Client: A lone tryptophan sits among arginines and hydrophobic side chains in this mostly helical site. The target is an Arc family DNA-binding protein from the Pseudomonas aeruginosa group: MKSVLSPLALQALKKARLAGRHTPVPRPKTNSRTADKFLIRGYEELFNEVAGMASHEGRSINSEVVAAIFDALQGHVRSKAMLHVLKRHLGSEISRSALDALPVFRIEQCKVPKLFYVRLPDNVRDTLKDRVLGRIKEEGRYVSMNEWTVKAVAEWVQIRREQYALLSAAIAVGGDLAAVLPELNDETA

The starting minibinder has 67 residues: MISVERLLSIFERYFDKKEERNPDFDIEDEDLMEAVFEEFMELFKEYVKENGGNISPDEFLEEFLDR

Co-folded model of the target and the binder:
């Protein structure tokens, strides 16, 4: 199933990803913000990873989760294109070496439950519902919105880890930049 | 000092701006994508040399995003 988003949904999602707090266009009522909330029953380990990523990008955890959902709704085309660029730059041998050393984020190993309320633009919420319902009808298998969303966030964490590892390798091969970025050469915690 | 996570964020923002400025941008074009990445790395290296280790991600993007 390809992800298909209306132009309006795409615009709203982009703005939510960039701005963090405001839904720019929708109806003016105060209750629309509370109506936008979507509860994710996830894990502390997962949201700690997301919080770290959000911190480095200077945006809220909410915006990072929205970015994860957006990437998953688009079939990861953009995020995987960035992975492919890095792999092509490094060549297969160095890429494999960098990725083989990478710890894999495994949602099934998470132990500490944690709730997170994400604010989604209305068009994104409706699209997410339609995608989950469509998959149930096509496959005859129930997948909750929560299950789908938790998997999307976990996949985002893994994709970002891979991008980080590959970019680190690209800098190390470059030499000059490694001297300016000492965190890349430091294995101690 | 800049972390690799911060550098990934800078590259992603650079890529976003290139895509925004080119309506015919095709992220499935691997040659184009590699050219964009190599351009980014070369410009960032120049920025680092010019600023002697005083690195500001926002300053880099503002000054060098036109490429």
């Amino acid at each position: 199933m390809k992800s298909v988003l209306s132009p309006l949904a795409l615009q709203a999602l982009k703005k939510a990803r960039l701005a963090g707090r405001h839904t720019p266009v929708p109806r003016p009522k105060t209750n629309s913000r509370t109506a936008d909330k979507f509860l994710i029953r996830g894990y502390e380990e997962l949201f700690n990873e997301v919080a770290g990523m959000a911190s480095h990008e200077g945006r809220s955890i909410n915006s990072e989760v929205v970015a994860a959902i957006f990437d998953a709704l688009q079939g990861h085309v953009r995020s995987k294109a960035m992975l492919h660029v890095l792999k092509r730059h490094l060549g297969s041998e160095i890429s494999r070496s960098a990725l083989d050393a990478l710890p894999v984020f495994r949602i099934e190993q998470c132990k500490v439950p944690k709730l997170f309320y994400v604010r989604l633009p209305d068009n994104v919420r409706d699209t997410l519902k339609d995608r989950v319902l469509g998959r149930i009808k096509e496959e005859g298998r129930y997948v909750s919105m929560n299950e789908w969303t938790v998997k999307a966030v976990a996949e985002w964490v893994q994709i970002r880890r891979e991008q980080y590892a590959l970019l680190s390798a690209a800098i190390a091969v470059g030499g000059d930049l490694a001297a300016v970025l000492p965190e890349l050469n430091d294995e101690t915690a | 000092m800049i972390s690799v996570e911060r550098l990934l964020s800078i590259f992603e923002r650079y890529f976003d701006k290139k895509e925004e400025r080119n309506p015919d941008f095709d992220i499935e074009d691997e040659d184009l994508m590699e050219a964009v990445f190599e351009e980014f790395m070369e410009l960032f290296k120049e920025y680092v040399k010019e600023n002697g280790g005083n690195i500001s991600p926002d300053e880099f993007l503002e000054e060098f995003l036109d490429r």

Consultant: Every structure and binding outcome we discuss is computed, not measured.

Client: In binder helix 1, Val4 touches target Leu167 and Ser168; in helix 2, Glu38 grazes target His89. Would V4R+E38Q bind more weakly or more strongly?

Consultant: Probably neither; predicted binding is roughly equal, so the starting design stays. Arg4 only brushes the target, and Gln38 makes no lasting contact.

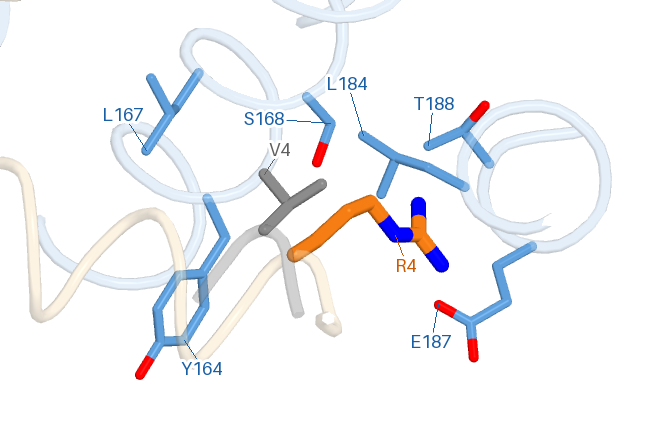
V4R near target Leu167 and Ser168, with the old side chain gray, the new orange and target residues blue. Here and below, any dashes link polar atoms that lie close in one sampled model; a bond that most other predictions lack is treated as absent in the text.

Client: Binder Glu12 touches target Met82 and pairs with Arg160; binder Glu34 pairs with target Arg88. Does E12W+E34D tighten or loosen binding?

Consultant: Loosens it, by the look of the prediction. Asp34 keeps its salt bridge, while Trp12 lies against target Arg78 and Met82. Losing the Arg160 pairing may be the cost.

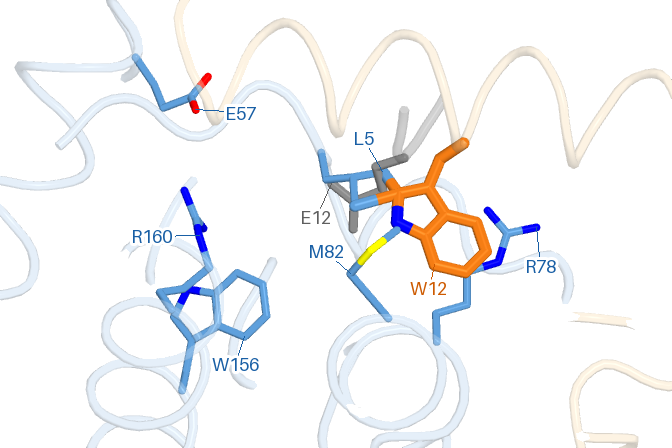
E12W near target Arg78, Met82 and Arg160.

Client: Along helix 2 from Glu34, binder Phe37 nestles among target Val85, Leu86, His89 and Leu167. Explain what E34Q+F37K does.

Consultant: It greatly impairs predicted binding, and no reliable pose emerges. A charge in that hydrophobic patch is a plausible cause, though Gln34 also gives up a salt bridge.

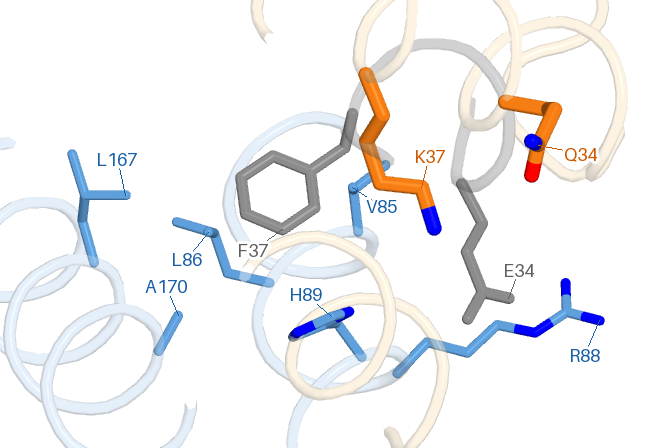
E34Q+F37K laid onto the earlier pose, near target Val85, Leu86 and Arg88.

Client: Binder Ser3, just before helix 1, skims target His56. Might S3R make a weaker binder?

Consultant: Not weaker; predicted stronger, in fact, making this the best design so far. Arg3 rests against His56, and the shifted pose adds backbone hydrogen bonds with target His56 and Glu57, perhaps anchoring the helix.

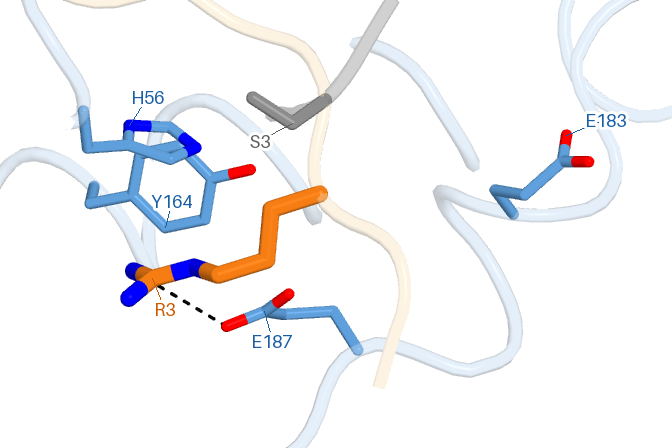
S3R near target His56 and Tyr164.

Client: Binder Ser9 bonds through its backbone to target Glu57; Asp66, in helix 3, has no steady partner. Would S9A+D66N hold on more firmly?

Consultant: No, about as firmly in the model, so neither is kept. Ala9 retains the bond, which needs no side chain, and Asn66 remains unengaged.

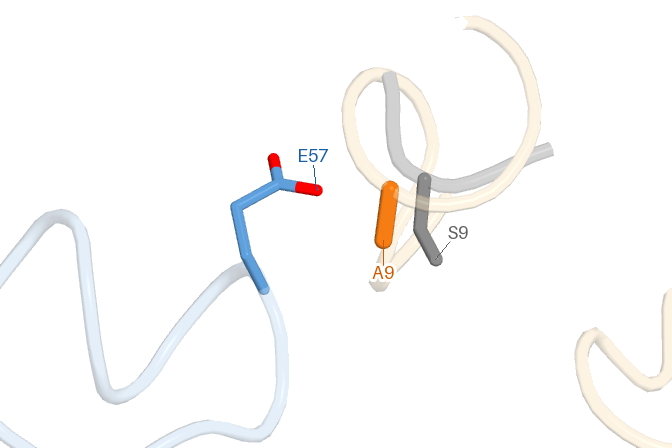
S9A beside target Glu57.

Client: Binder Leu7 touches target Tyr164, Leu167 and Ile171. Is L7M weaker or stronger?

Consultant: Roughly equal, as predicted, so leucine stays. Met7 keeps those partners and adds target Ser168 and a backbone bond to Glu57. Either hydrophobic side chain seems to fit.

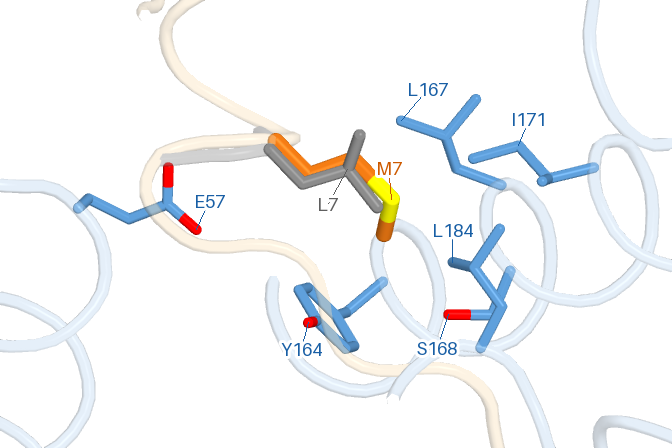
L7M near target Tyr164, Leu167 and Ile171.

Client: Binder Glu34 now hydrogen-bonds to target His89. With E34K, is binding tightened or loosened?

Consultant: Seemingly neither in the prediction, and it isn't kept. Lys34 leans on target Arg88 while binder Glu38 takes over the His89 bond, possibly compensating.

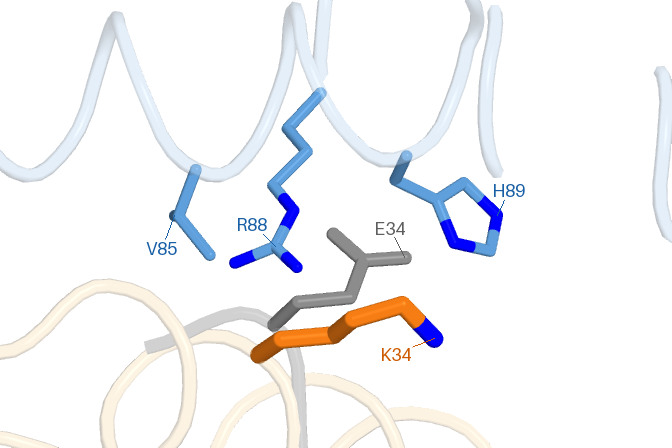
E34K near target Arg88 and His89.

Client: Binder Leu7 has its hydrophobic partners, and Glu12 now bridges target Arg59 and Arg160. What does L7M+E12F do?

Consultant: It sharply impairs modelled binding. Met7 stays on hydrophobic surface, and Phe12 meets target Met82 and Gln163, but both salt bridges vanish. Since L7M alone is neutral, losing the acid is the likelier cause.

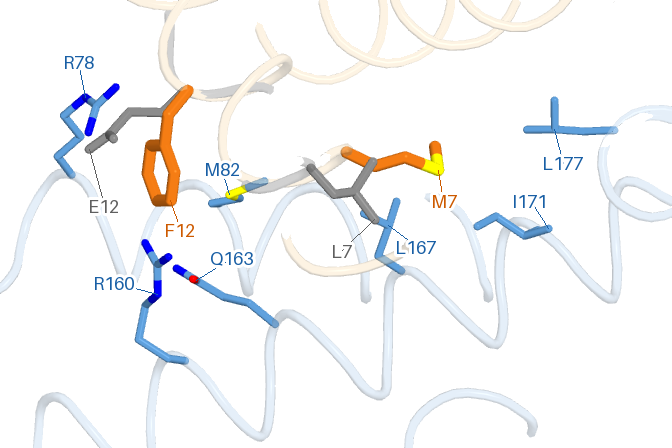
L7M+E12F near target Met82, Arg160 and Leu167, with the old binder overlaid on the new pose.

Client: Binder Phe15 touches target Met82, while the binder's loop residue Asn22 has no regular contact. Does F15I+N22I weaken binding?

Consultant: No, it is predicted stronger, and becomes the best design so far. Ile15 keeps Met82, Ile22 reaches target Ala16, and the pose shifts. A smaller side chain at 15 or the added hydrophobic contact could be responsible.

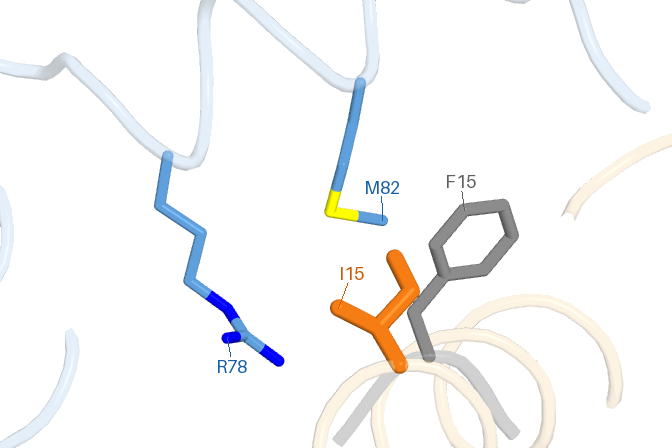
F15I near target Arg78 and Met82, with the old binder overlaid on the new pose.

Client: Binder Val4 sits against target Leu167 and Ser168. Would V4K grip more firmly?

Consultant: No, less firmly, the model suggests. Lys4 moves to target Tyr164 and Leu184, and binder Arg3 loses target His56. A long, charged side chain seems unable to take valine's seat.

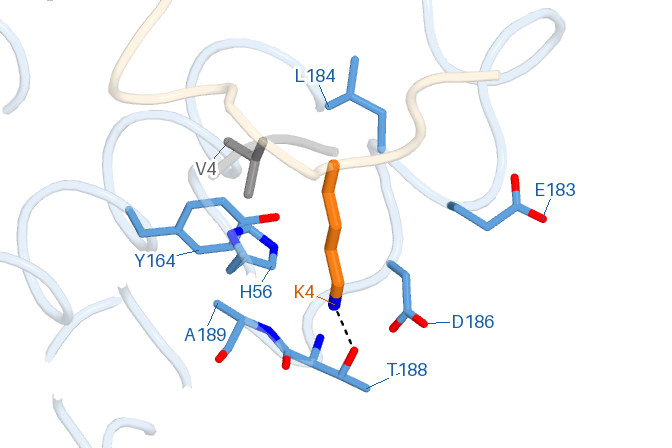
V4K near target His56, Tyr164 and Leu184.

Client: Binder Arg13, in helix 1, lacks a stable partner, and Glu34 again pairs with target Arg88. Is R13Q+E34R weaker or stronger?

Consultant: Stronger, most likely; the prediction makes it the best design so far. Gln13 settles against target Leu18 and Arg21, where a neutral side chain plausibly avoids repulsion. Arg34 faces the like-charged Arg88, so its contacts explain no gain.

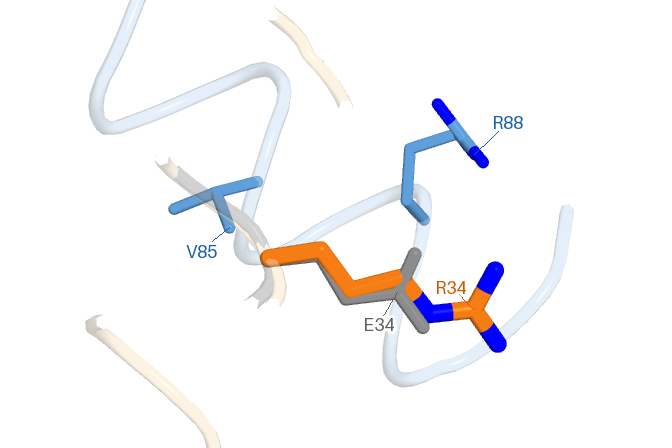
E34R near target Val85 and Arg88, with the old binder overlaid on the new pose.

Client: Binder Ile15 touches target Met82, and binder Met41, in helix 2, touches target Ile171. Does I15Y+M41Y tighten or loosen things?

Consultant: Predicted binding loosens greatly. Tyr15 turns to target Arg78, and Tyr41 to target His89 and Leu177. The bulky rings may force the accompanying pose shift, though neither can be singled out.

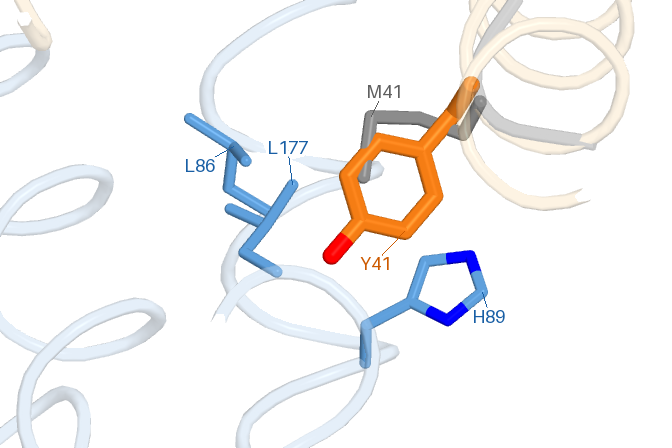
M41Y near target His89 and Leu177, with the old binder overlaid on the new pose.

Client: Binder Arg6 lies against target Glu57, near Arg21, and bonds backbone to backbone with His56. Explain what R6T does.

Consultant: It impairs computed binding. Thr6 still bonds to the His56 backbone but no longer touches Glu57. Arginine's reach toward that acid may outweigh repulsion from Arg21.

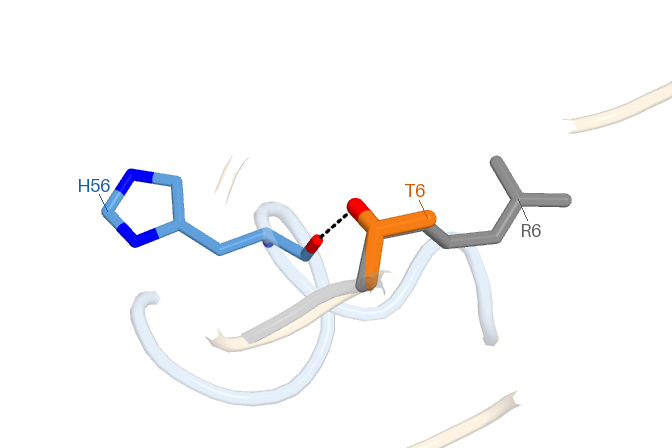
R6T beside target His56, with the old binder overlaid on the new pose.

Client: Binder Gln13 contacts target Leu18 and Arg21. Might the reversal, Q13R, make a weaker binder?

Consultant: Yes, weaker in the prediction. Arg13 loses both contacts and the pose moves. This isolates glutamine's benefit, probably a better fit beside the target's positive charge.

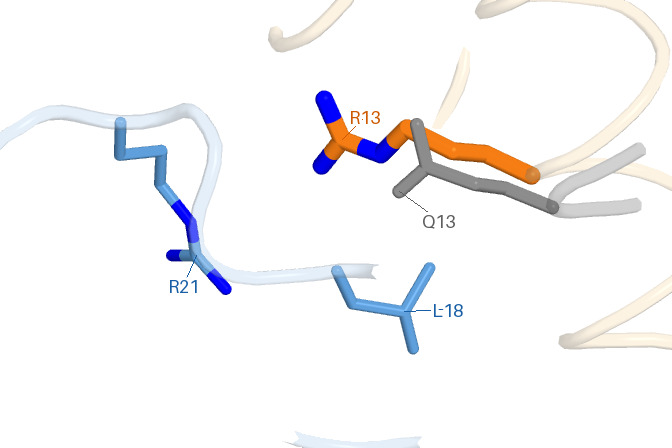
Q13R near target Leu18 and Arg21.

Client: Binder Leu8 is surrounded by target Met82, Arg160, Gln163, Tyr164 and Leu167; binder Met41 touches target Ile171. Would L8E+M41W hold more firmly?

Consultant: No, far less firmly, as modelled. Glu8 pairs with Arg160 but abandons Met82 and Leu167, while Trp41 spreads across more of the target. Burying a charge, adding bulk, or both could explain it.

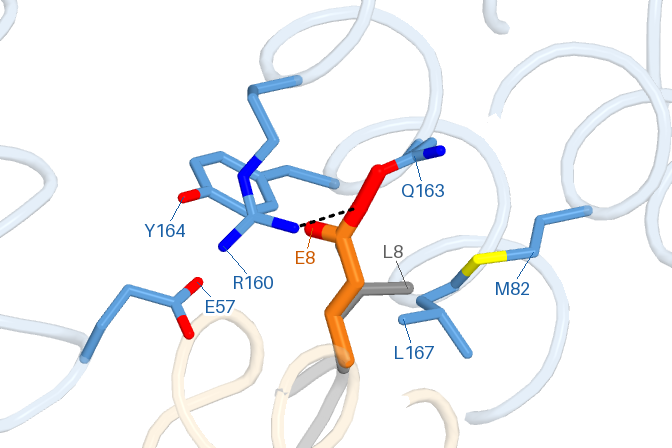
L8E near target Met82, Arg160 and Leu167.

Client: Binder Glu5 lies against target His56, Glu57 and Tyr164. Would E5M bind more weakly or more strongly?

Consultant: More weakly, the prediction says. Met5 keeps those partners and adds target Met53, but the binder's N-terminal end loses contacts with target Val180, Leu181 and Pro182, which may matter more.

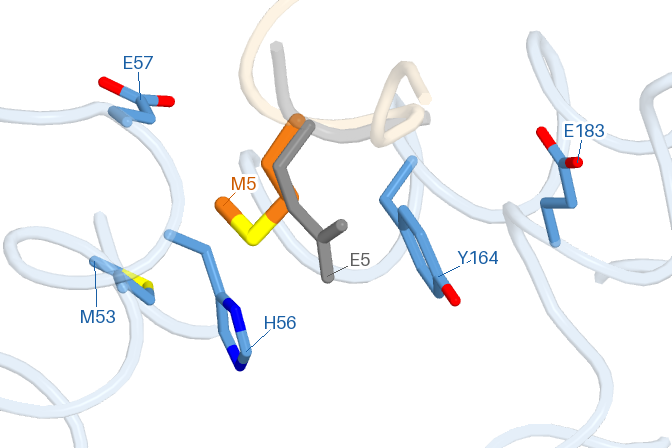
E5M near target Met53, His56 and Tyr164.

Client: Binder Arg3 and Glu5 both touch target His56. With R3M+E5L, is binding tightened or loosened?

Consultant: Loosened, going by the model. Met3 moves to target Leu184, and Leu5 keeps glutamate's partners. The same N-terminal contacts disappear, again a possible cause.

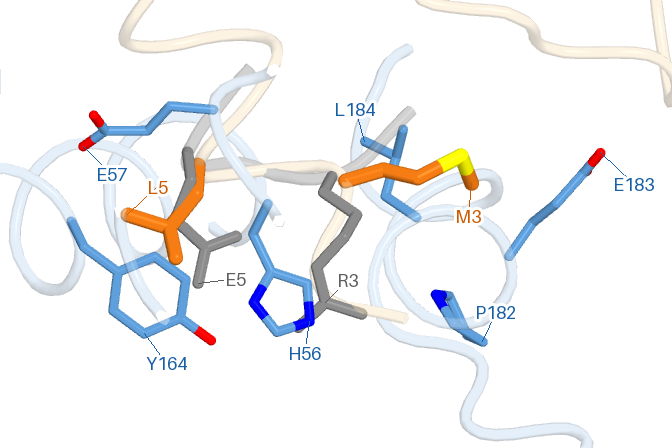
R3M+E5L near target His56, Tyr164 and Leu184.

Client: Binder Glu5 has those three partners, and Ile55, in a binder loop, touches target Val180. What does E5Y+I55M do?

Consultant: It impairs predicted binding. Tyr5 adds target Met53, Met55 disengages, and binder Ile2 loses its backbone bond to Val180. Either mutation could contribute, though every hydrophobic replacement at position 5 accompanies loss of that bond.

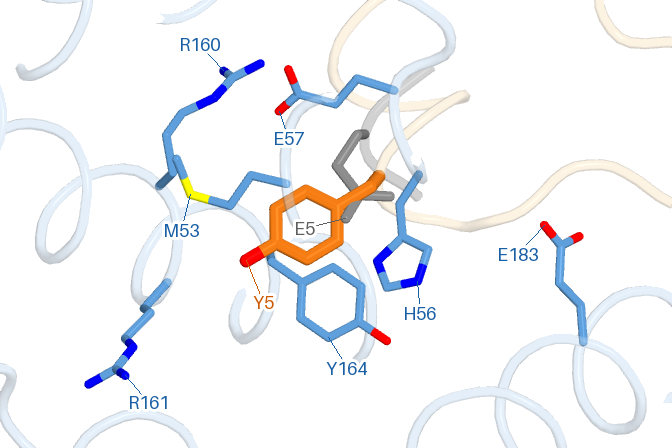
E5Y near target Met53, His56 and Tyr164.

Client: Which design is best overall?

Consultant: The one carrying S3R+R13Q+F15I+N22I+E34R, predicted to bind far better than the start, with a confidently modelled interface: MIRVERLLSIFEQYIDKKEERIPDFDIEDEDLMRAVFEEFMELFKEYVKENGGNISPDEFLEEFLDR

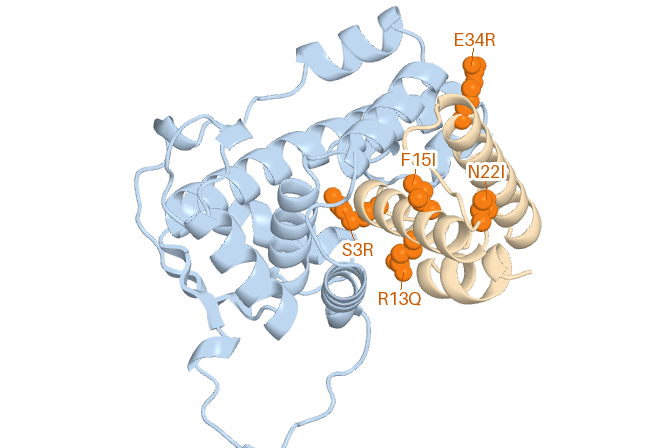
The final complex, with the target pale blue, the binder pale orange and the mutated side chains as orange spheres.

Client: What does this target want from a binder?

Consultant: The predictions favor a hydrophobic center, with binder Val4, Leu7, Leu8, Phe11, Ile15, Phe37 and Met41 covering the surface around target Met82, Val85, Leu167 and Ile171. Alongside it, binder Glu12, Asp16 and Glu19 supply acids for target Lys14, Arg17, Arg78 and Arg160. They also favor binder Arg3, Glu5 and Arg6 around target His56, and neutral glutamine at binder position 13. Position 34 tolerates either charge, and position 7 accepts methionine.

They disfavor lysine at binder position 4, threonine at 6, arginine at 13 and hydrophobic replacements at 5. With less certainty, because the mutations come in pairs, they also argue against aromatics at 12, charges at 8 or 37, and large rings at 41.